# Designing a minibinder for a Sporomusaceae amidase

The target is an N-acetylmuramoyl-L-alanine amidase family protein from Sporomusaceae, and the binder is a helical miniprotein of 84 residues.

Target sequence: MSRVQGYGLNEKELIFMFICLDPGHSGPAEPGACFHNLHEADLNLAIALQTANALRQSGASVCLTRAENIVDDSLTWRAEFANTAGCDAFLSIHCNAAEDDTARGIESYYYPGSAPGRFLAGSVQNELNGLRYSLDRGVKDAFFTVLAATSMPAVLVECGFITQYQDRQILCAPSWQQAIGQALARSLLNVSV

Starting binder: MSRRERREELLRELEEALRELGLDPKEILRLMRKKMRGEGELTEEEEEKVAEAARALAEVQRDFPEFSMYEIYKVLERLAEEEE

Folding the sequences together gives this model.
Amino acid sequence: MSRVQGYGLNEKELIFMFICLDPGHSGPAEPGACFHNLHEADLNLAIALQTANALRQSGASVCLTRAENIVDDSLTWRAEFANTAGCDAFLSIHCNAAEDDTARGIESYYYPGSAPGRFLAGSVQNELNGLRYSLDRGVKDAFFTVLAATSMPAVLVECGFITQYQDRQILCAPSWQQAIGQALARSLLNVSV
Amino acid sequence: MSRRERREELLRELEEALRELGLDPKEILRLMRKKMRGEGELTEEEEEKVAEAARALAEVQRDFPEFSMYEIYKVLERLAEEEE
């Protein structure tokens, strides 16, 4: 006797969530914010990989728009893939920057008018604030392309300021990257329940 | 082994993993492109087929973290072309 076991064939609600993680920017060709030799794209990737690991350990299915540095791809392709795949949530992971090197803190963005996006952004912000590694800059709305183009609850999180010393030390530390990734995973799983 | 040779070896392993999924690359790509480009409606059965394929590709990425979903998609395109 054999049973067909297929991804998503057995009662979606009981088995899987499907999360798309988007490590912002692409790598050396499009690094995002920089501080000396430190590129935002590398921090975004490190945090996204930890988030993916934590989500998978909890039974969620995860796709990453990238799992390494890549040649730049279009922002719309990232959203188009998530929409086509039918992902339940979309999280774009970024690190912030400012000319004022004292600016620091965590902020999460949703697309204007999206109640599901606002709720998810609140969950993200709450979980990261609970780690107490930086200041709470709040939940905000913004017209980011990746948020505009996705059709599921979507958030862009700024995990801290690469240009500010304390935030930068946290963002670069592997143990903190893991803690942040675990918090991001919890934020996504909490909303899905 | 050079980094280039190592990546070529990983690419061959990825191709084999994608073949083992049992997907029809031409059909899946046709449906995914149609949905991505807004070039018509998919039936409910076609939507499920695309969703199942997307989840399977995501599971392959779990075993091949060196490749983005975009890169996996491009490899699937190459496999579809090899059938002709």

The site combines a target helix bearing Trp77, Phe81 and Thr84, strands bearing Phe18 and Leu64, and neighboring loops, with Arg56 on another helix. All structures and changes in binding here are computed, not measured. Each candidate makes substitutions in the incumbent, the best binder so far.

Candidate 1. With A51R, R55I and Y70K, predicted binding comes out far stronger than for the starting design. On binder helix 3, Ala51 only grazes target Ala85, whereas Arg51 forms a salt bridge with target Asp88 and hydrogen-bonds to the Gly86 backbone. Binder Ile55 and Lys70 rest against target Phe18 and Trp77, respectively, like their predecessors. The new polar links plausibly help, but credit belongs to the trio, and all three carry forward.

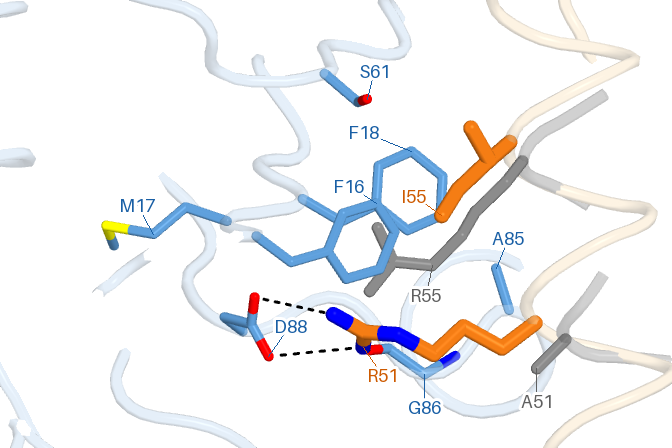
R55I and A51R, old side chains gray and new ones orange, with target residues including Phe18, Gly86 and Asp88 in blue. Only one of the repeated predictions is pictured each time, with dashes for its possible hydrogen bonds; the text goes by what most predictions agree on, which may be fewer bonds.

Candidate 2. Introducing A58G and K74E is predicted to raise binding. In helix 3, Gly58 trades alanine's contacts with target Phe18 and Cys63 for a backbone hydrogen bond to target Arg56. Binder Met69 gains a backbone hydrogen bond with target Thr65, while position 74 stays off the interface. Losing the methyl may let the binder settle differently, though neither substitution is tested alone. Both are kept.

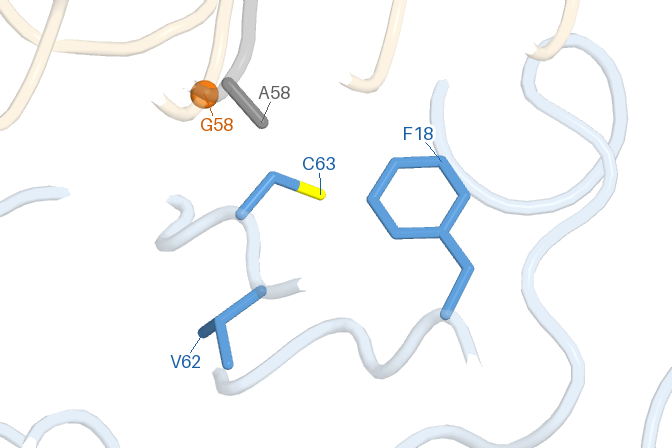
A58G with target Phe18, Val62 and Cys63.

Candidate 3. The Q61A, P65K and S68T variant seems, in prediction, to bind far less strongly than the incumbent. Alanine cannot replace binder Gln61's hydrogen bond to the target's Leu64 backbone. In the following binder loop, Thr68 loses serine's contact with target Ile70, and Lys65 merely brushes target Glu30 in a changed pose. The incumbent stays.

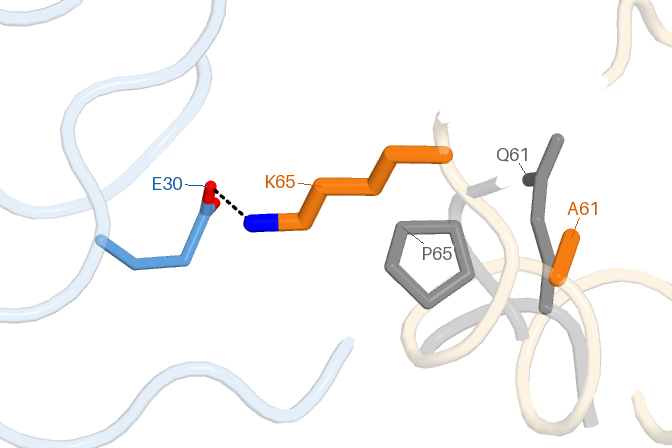
Q61A and P65K with target Glu30, the old binder overlaid on the new pose.

Candidate 4. The R62E variant, modelled with the target, is seemingly a stronger binder. Arg62 in binder helix 3 puts a positive charge beside target Arg56, and glutamate turns that pairing into a salt bridge. Relief of repulsion probably contributes, even though binder Gly58 loses its hydrogen bond to the same arginine. R62E carries forward.

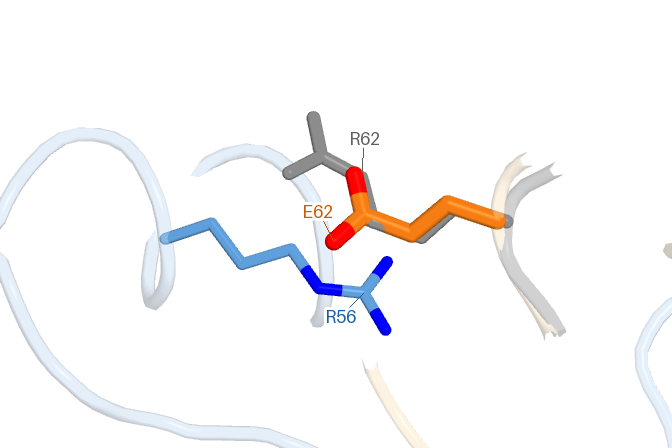
R62E with target Arg56.

Candidate 5. With R51W, S68K and Y73I, the modelled binder appears to hold far less tightly. It shifts pose, bringing Trp51 against target Ala148. The salt bridge to target Asp88 disappears, as do the contacts of binder positions 68 and 73 with target Ile70 and Trp77. Any of these losses could matter, and the set is dropped.

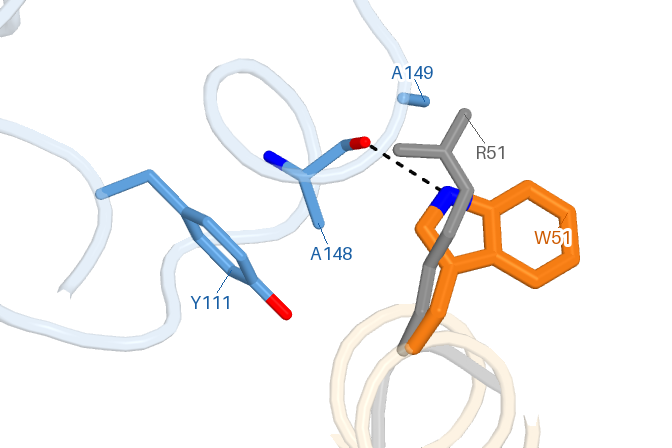
R51W with target Tyr111, Ala148 and Ala149, the old binder overlaid on the new pose.

Candidate 6. With I55R, Q61F and P65S in place, the binder is predicted to fall far short of the incumbent. No reliable placement emerges, so its contacts are unknown. Phenylalanine cannot supply glutamine's hydrogen bond to target Leu64, one possible cause, but Ile55's fit against target Phe18 and Pro65's against target Ala67 and Glu68 are also at stake. None is kept.

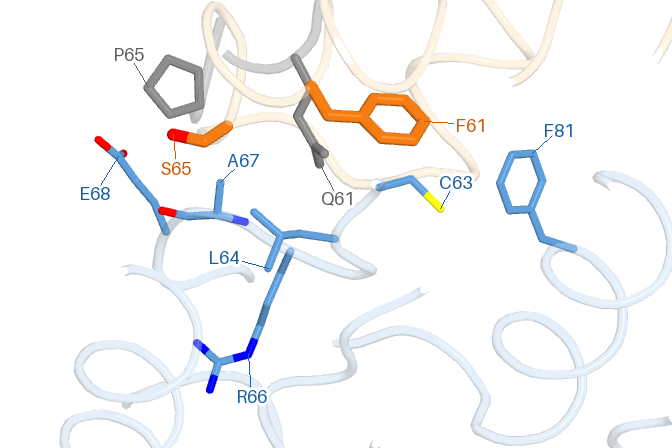
Q61F and P65S overlaid on the earlier pose, with target residues including Leu64, Ala67 and Glu68.

Candidate 7. With S68E, computed binding comes out far weaker. The binder's loop serine lies against target Ile70, whereas glutamate finds no lasting partner and the pose changes. A larger, charged side chain probably fits poorly beside that hydrophobic residue. Serine stays.

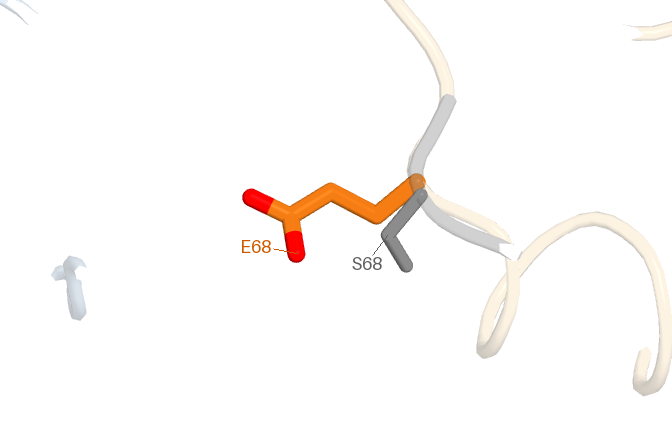
S68E, the old binder overlaid on the new pose, with no target residue near enough to draw.

Candidate 8. Introducing M32L, A54S and Y73S is expected to lower binding sharply. Binder Leu32 still meets target Thr84, and Ser54 still meets target Phe18 and Ala85. On helix 4, however, Ser73 loses tyrosine's contact with target Trp77. The missing ring is a reasonable suspect, though contacts from binder Lys35, Val50 and Leu57 also lapse. All three substitutions are discarded.

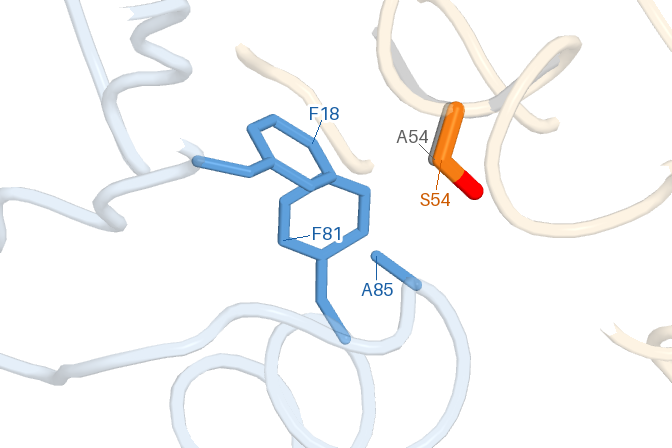
A54S with target Phe18, Phe81 and Ala85.

Candidate 9. It seems from the prediction that the R4E and V60L variant binds less strongly. Neither position, in helices 1 and 3, holds a target contact before or after. Binder Leu57 leaves target Phe81 while other contacts form, suggesting an indirect effect. The incumbent stands.

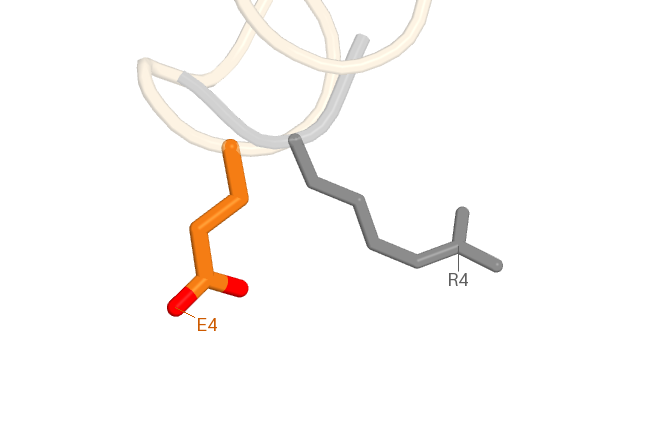
R4E, the old binder overlaid on the new pose, with no target residue in drawing range.

Candidate 10. The Q61F, E66G and K70E variant is, as modelled, a far weaker binder. Phe61 loses the hydrogen bond to target Leu64. In a new pose, loop residue Gly66 skims target Ala98 and Glu99, and binder position 70 exchanges target Trp77 for a salt bridge with Lys140, close to the like-charged Glu107. That bridge apparently cannot compensate, and the set is dropped.

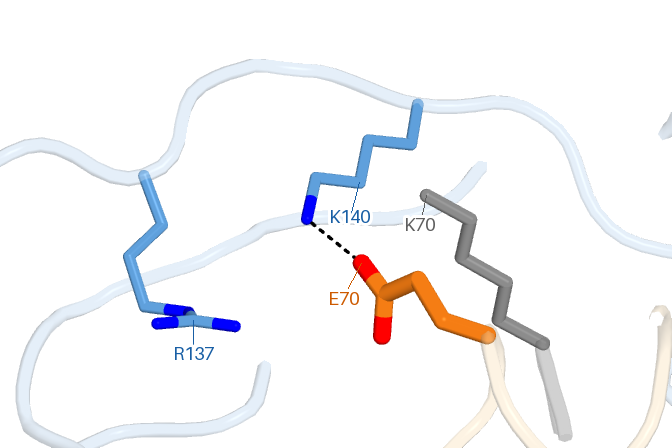
K70E with target Arg137 and Lys140, the old binder overlaid on the new pose.

Candidate 11. With L14I and E15R, the binder appears to hold about as tightly in prediction. Both helix 1 positions remain off the interface, which probably explains the tolerance. Neither is adopted.

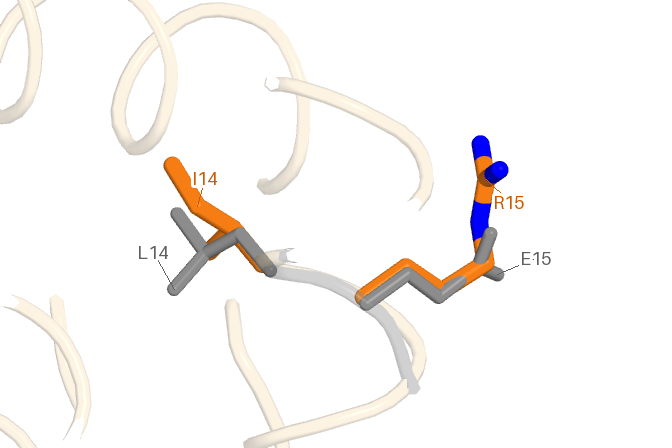
L14I and E15R, with no target residue near enough to draw.

Candidate 12. With K34I and V60L in place, the binder underperforms the incumbent in predicted binding. Neither position engages the target, yet binder Leu57 again leaves target Phe81, and Pro65 loses contacts with the target loop. V60L is shared with candidate 9, hinting that extra bulk disturbs helix 3, though it is not isolated. Both are discarded.

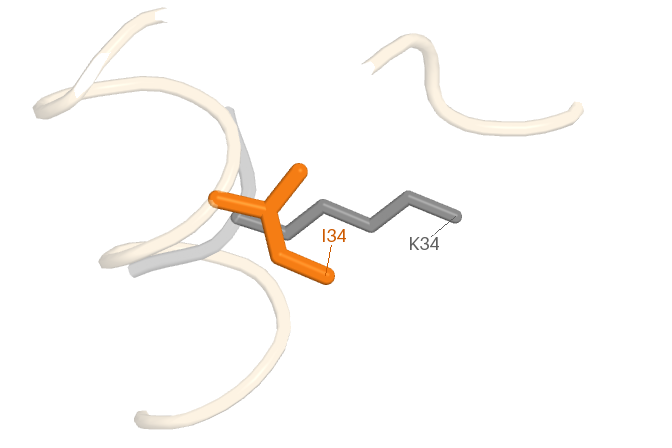
K34I, with no target residue in drawing range.

Candidate 13. With R4E and E48R, predicted binding comes out about equal to the incumbent's. These charge reversals in helices 1 and 3 lie off the interface. Binder Pro65 loses the same contacts as in candidate 12 at no evident cost, and R4E looks tolerable, adding to the suspicion of V60L. The incumbent stays.

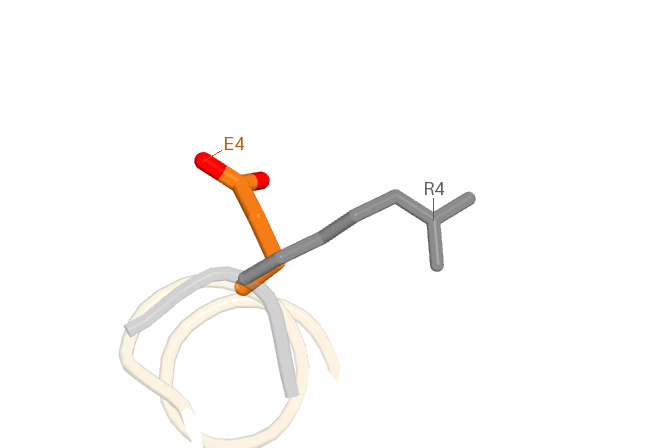
R4E, with no target residue close enough to show.

Candidate 14. Introducing R51K, A54G and E62H is predicted to leave binding roughly intact. Binder Lys51 preserves the salt bridge with target Asp88, while Gly54 only grazes target Phe18 and Ala85. His62 touches target Arg56 without a salt bridge, so avoiding repulsion there may matter more than pairing charges. These substitutions are not adopted.

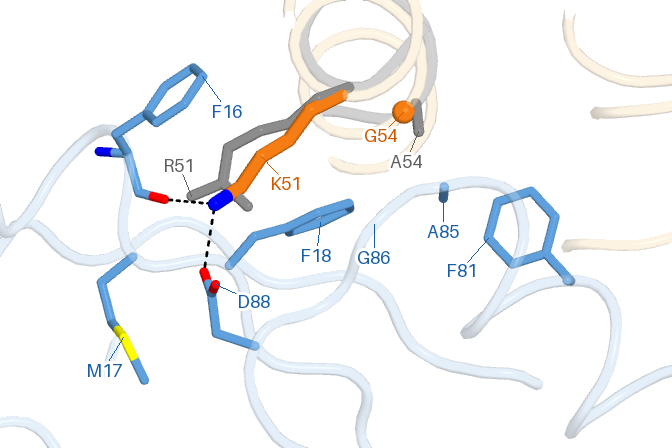
R51K and A54G with target residues including Phe16, Phe18, Ala85 and Asp88.

Candidate 15. With R51M, K70H and Y73H, the modelled binder appears to bind far less tightly. Neutral methionine cannot form the salt bridge to target Asp88, and both helix 4 positions leave target Trp77 in a changed pose, His70 for target Tyr109 and His73 for target Phe143 and Phe144. The causes cannot be separated, and the set is dropped.

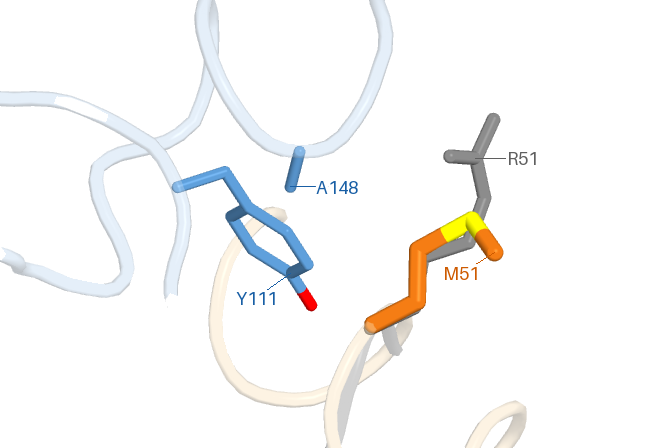
R51M with target Tyr111 and Ala148, the old binder overlaid on the new pose.

The best design overall is candidate 4, carrying A51R, R55I, A58G, R62E, Y70K and K74E. Its interface is confidently modelled, and its predicted binding is far better than the starting binder's.

Final binder: MSRRERREELLRELEEALRELGLDPKEILRLMRKKMRGEGELTEEEEEKVREAAIALGEVQEDFPEFSMKEIYEVLERLAEEEE

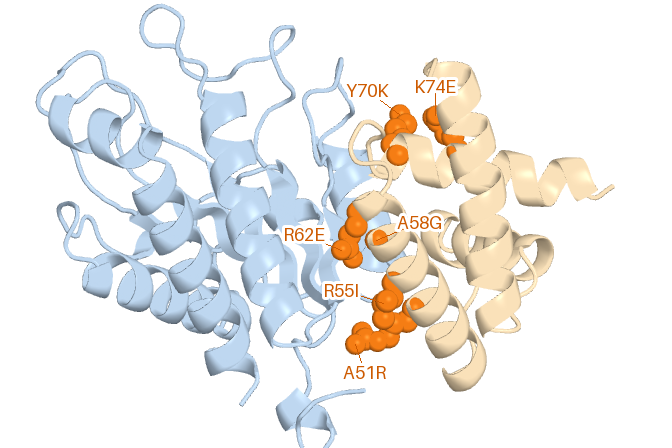
The final complex, target pale blue and binder pale orange, with side chains that differ from the start as orange spheres.

Against this target, the predictions favor a binder helix 3 with arginine or lysine at 51 for target Asp88, a small residue at 54 and isoleucine at 55 by target Phe18, and glutamine at 61 for the target's Leu64 backbone. Facing target Arg56, position 62 suits glutamate, and perhaps histidine. Further along, they favor a small serine at 68 beside target Ile70, with Met69, Lys70 and aromatic Tyr73 around target Trp77. Binder Met32, Lys35 and Met36 cover target Thr84. Many of these preferences rest on grouped substitutions or on contacts alone.

The clearest things to avoid are arginine at 62 and glutamate at 68. More tentatively, the predictions also disfavor a neutral residue at 51, leucine at 60, and replacing Gln61 or Tyr73.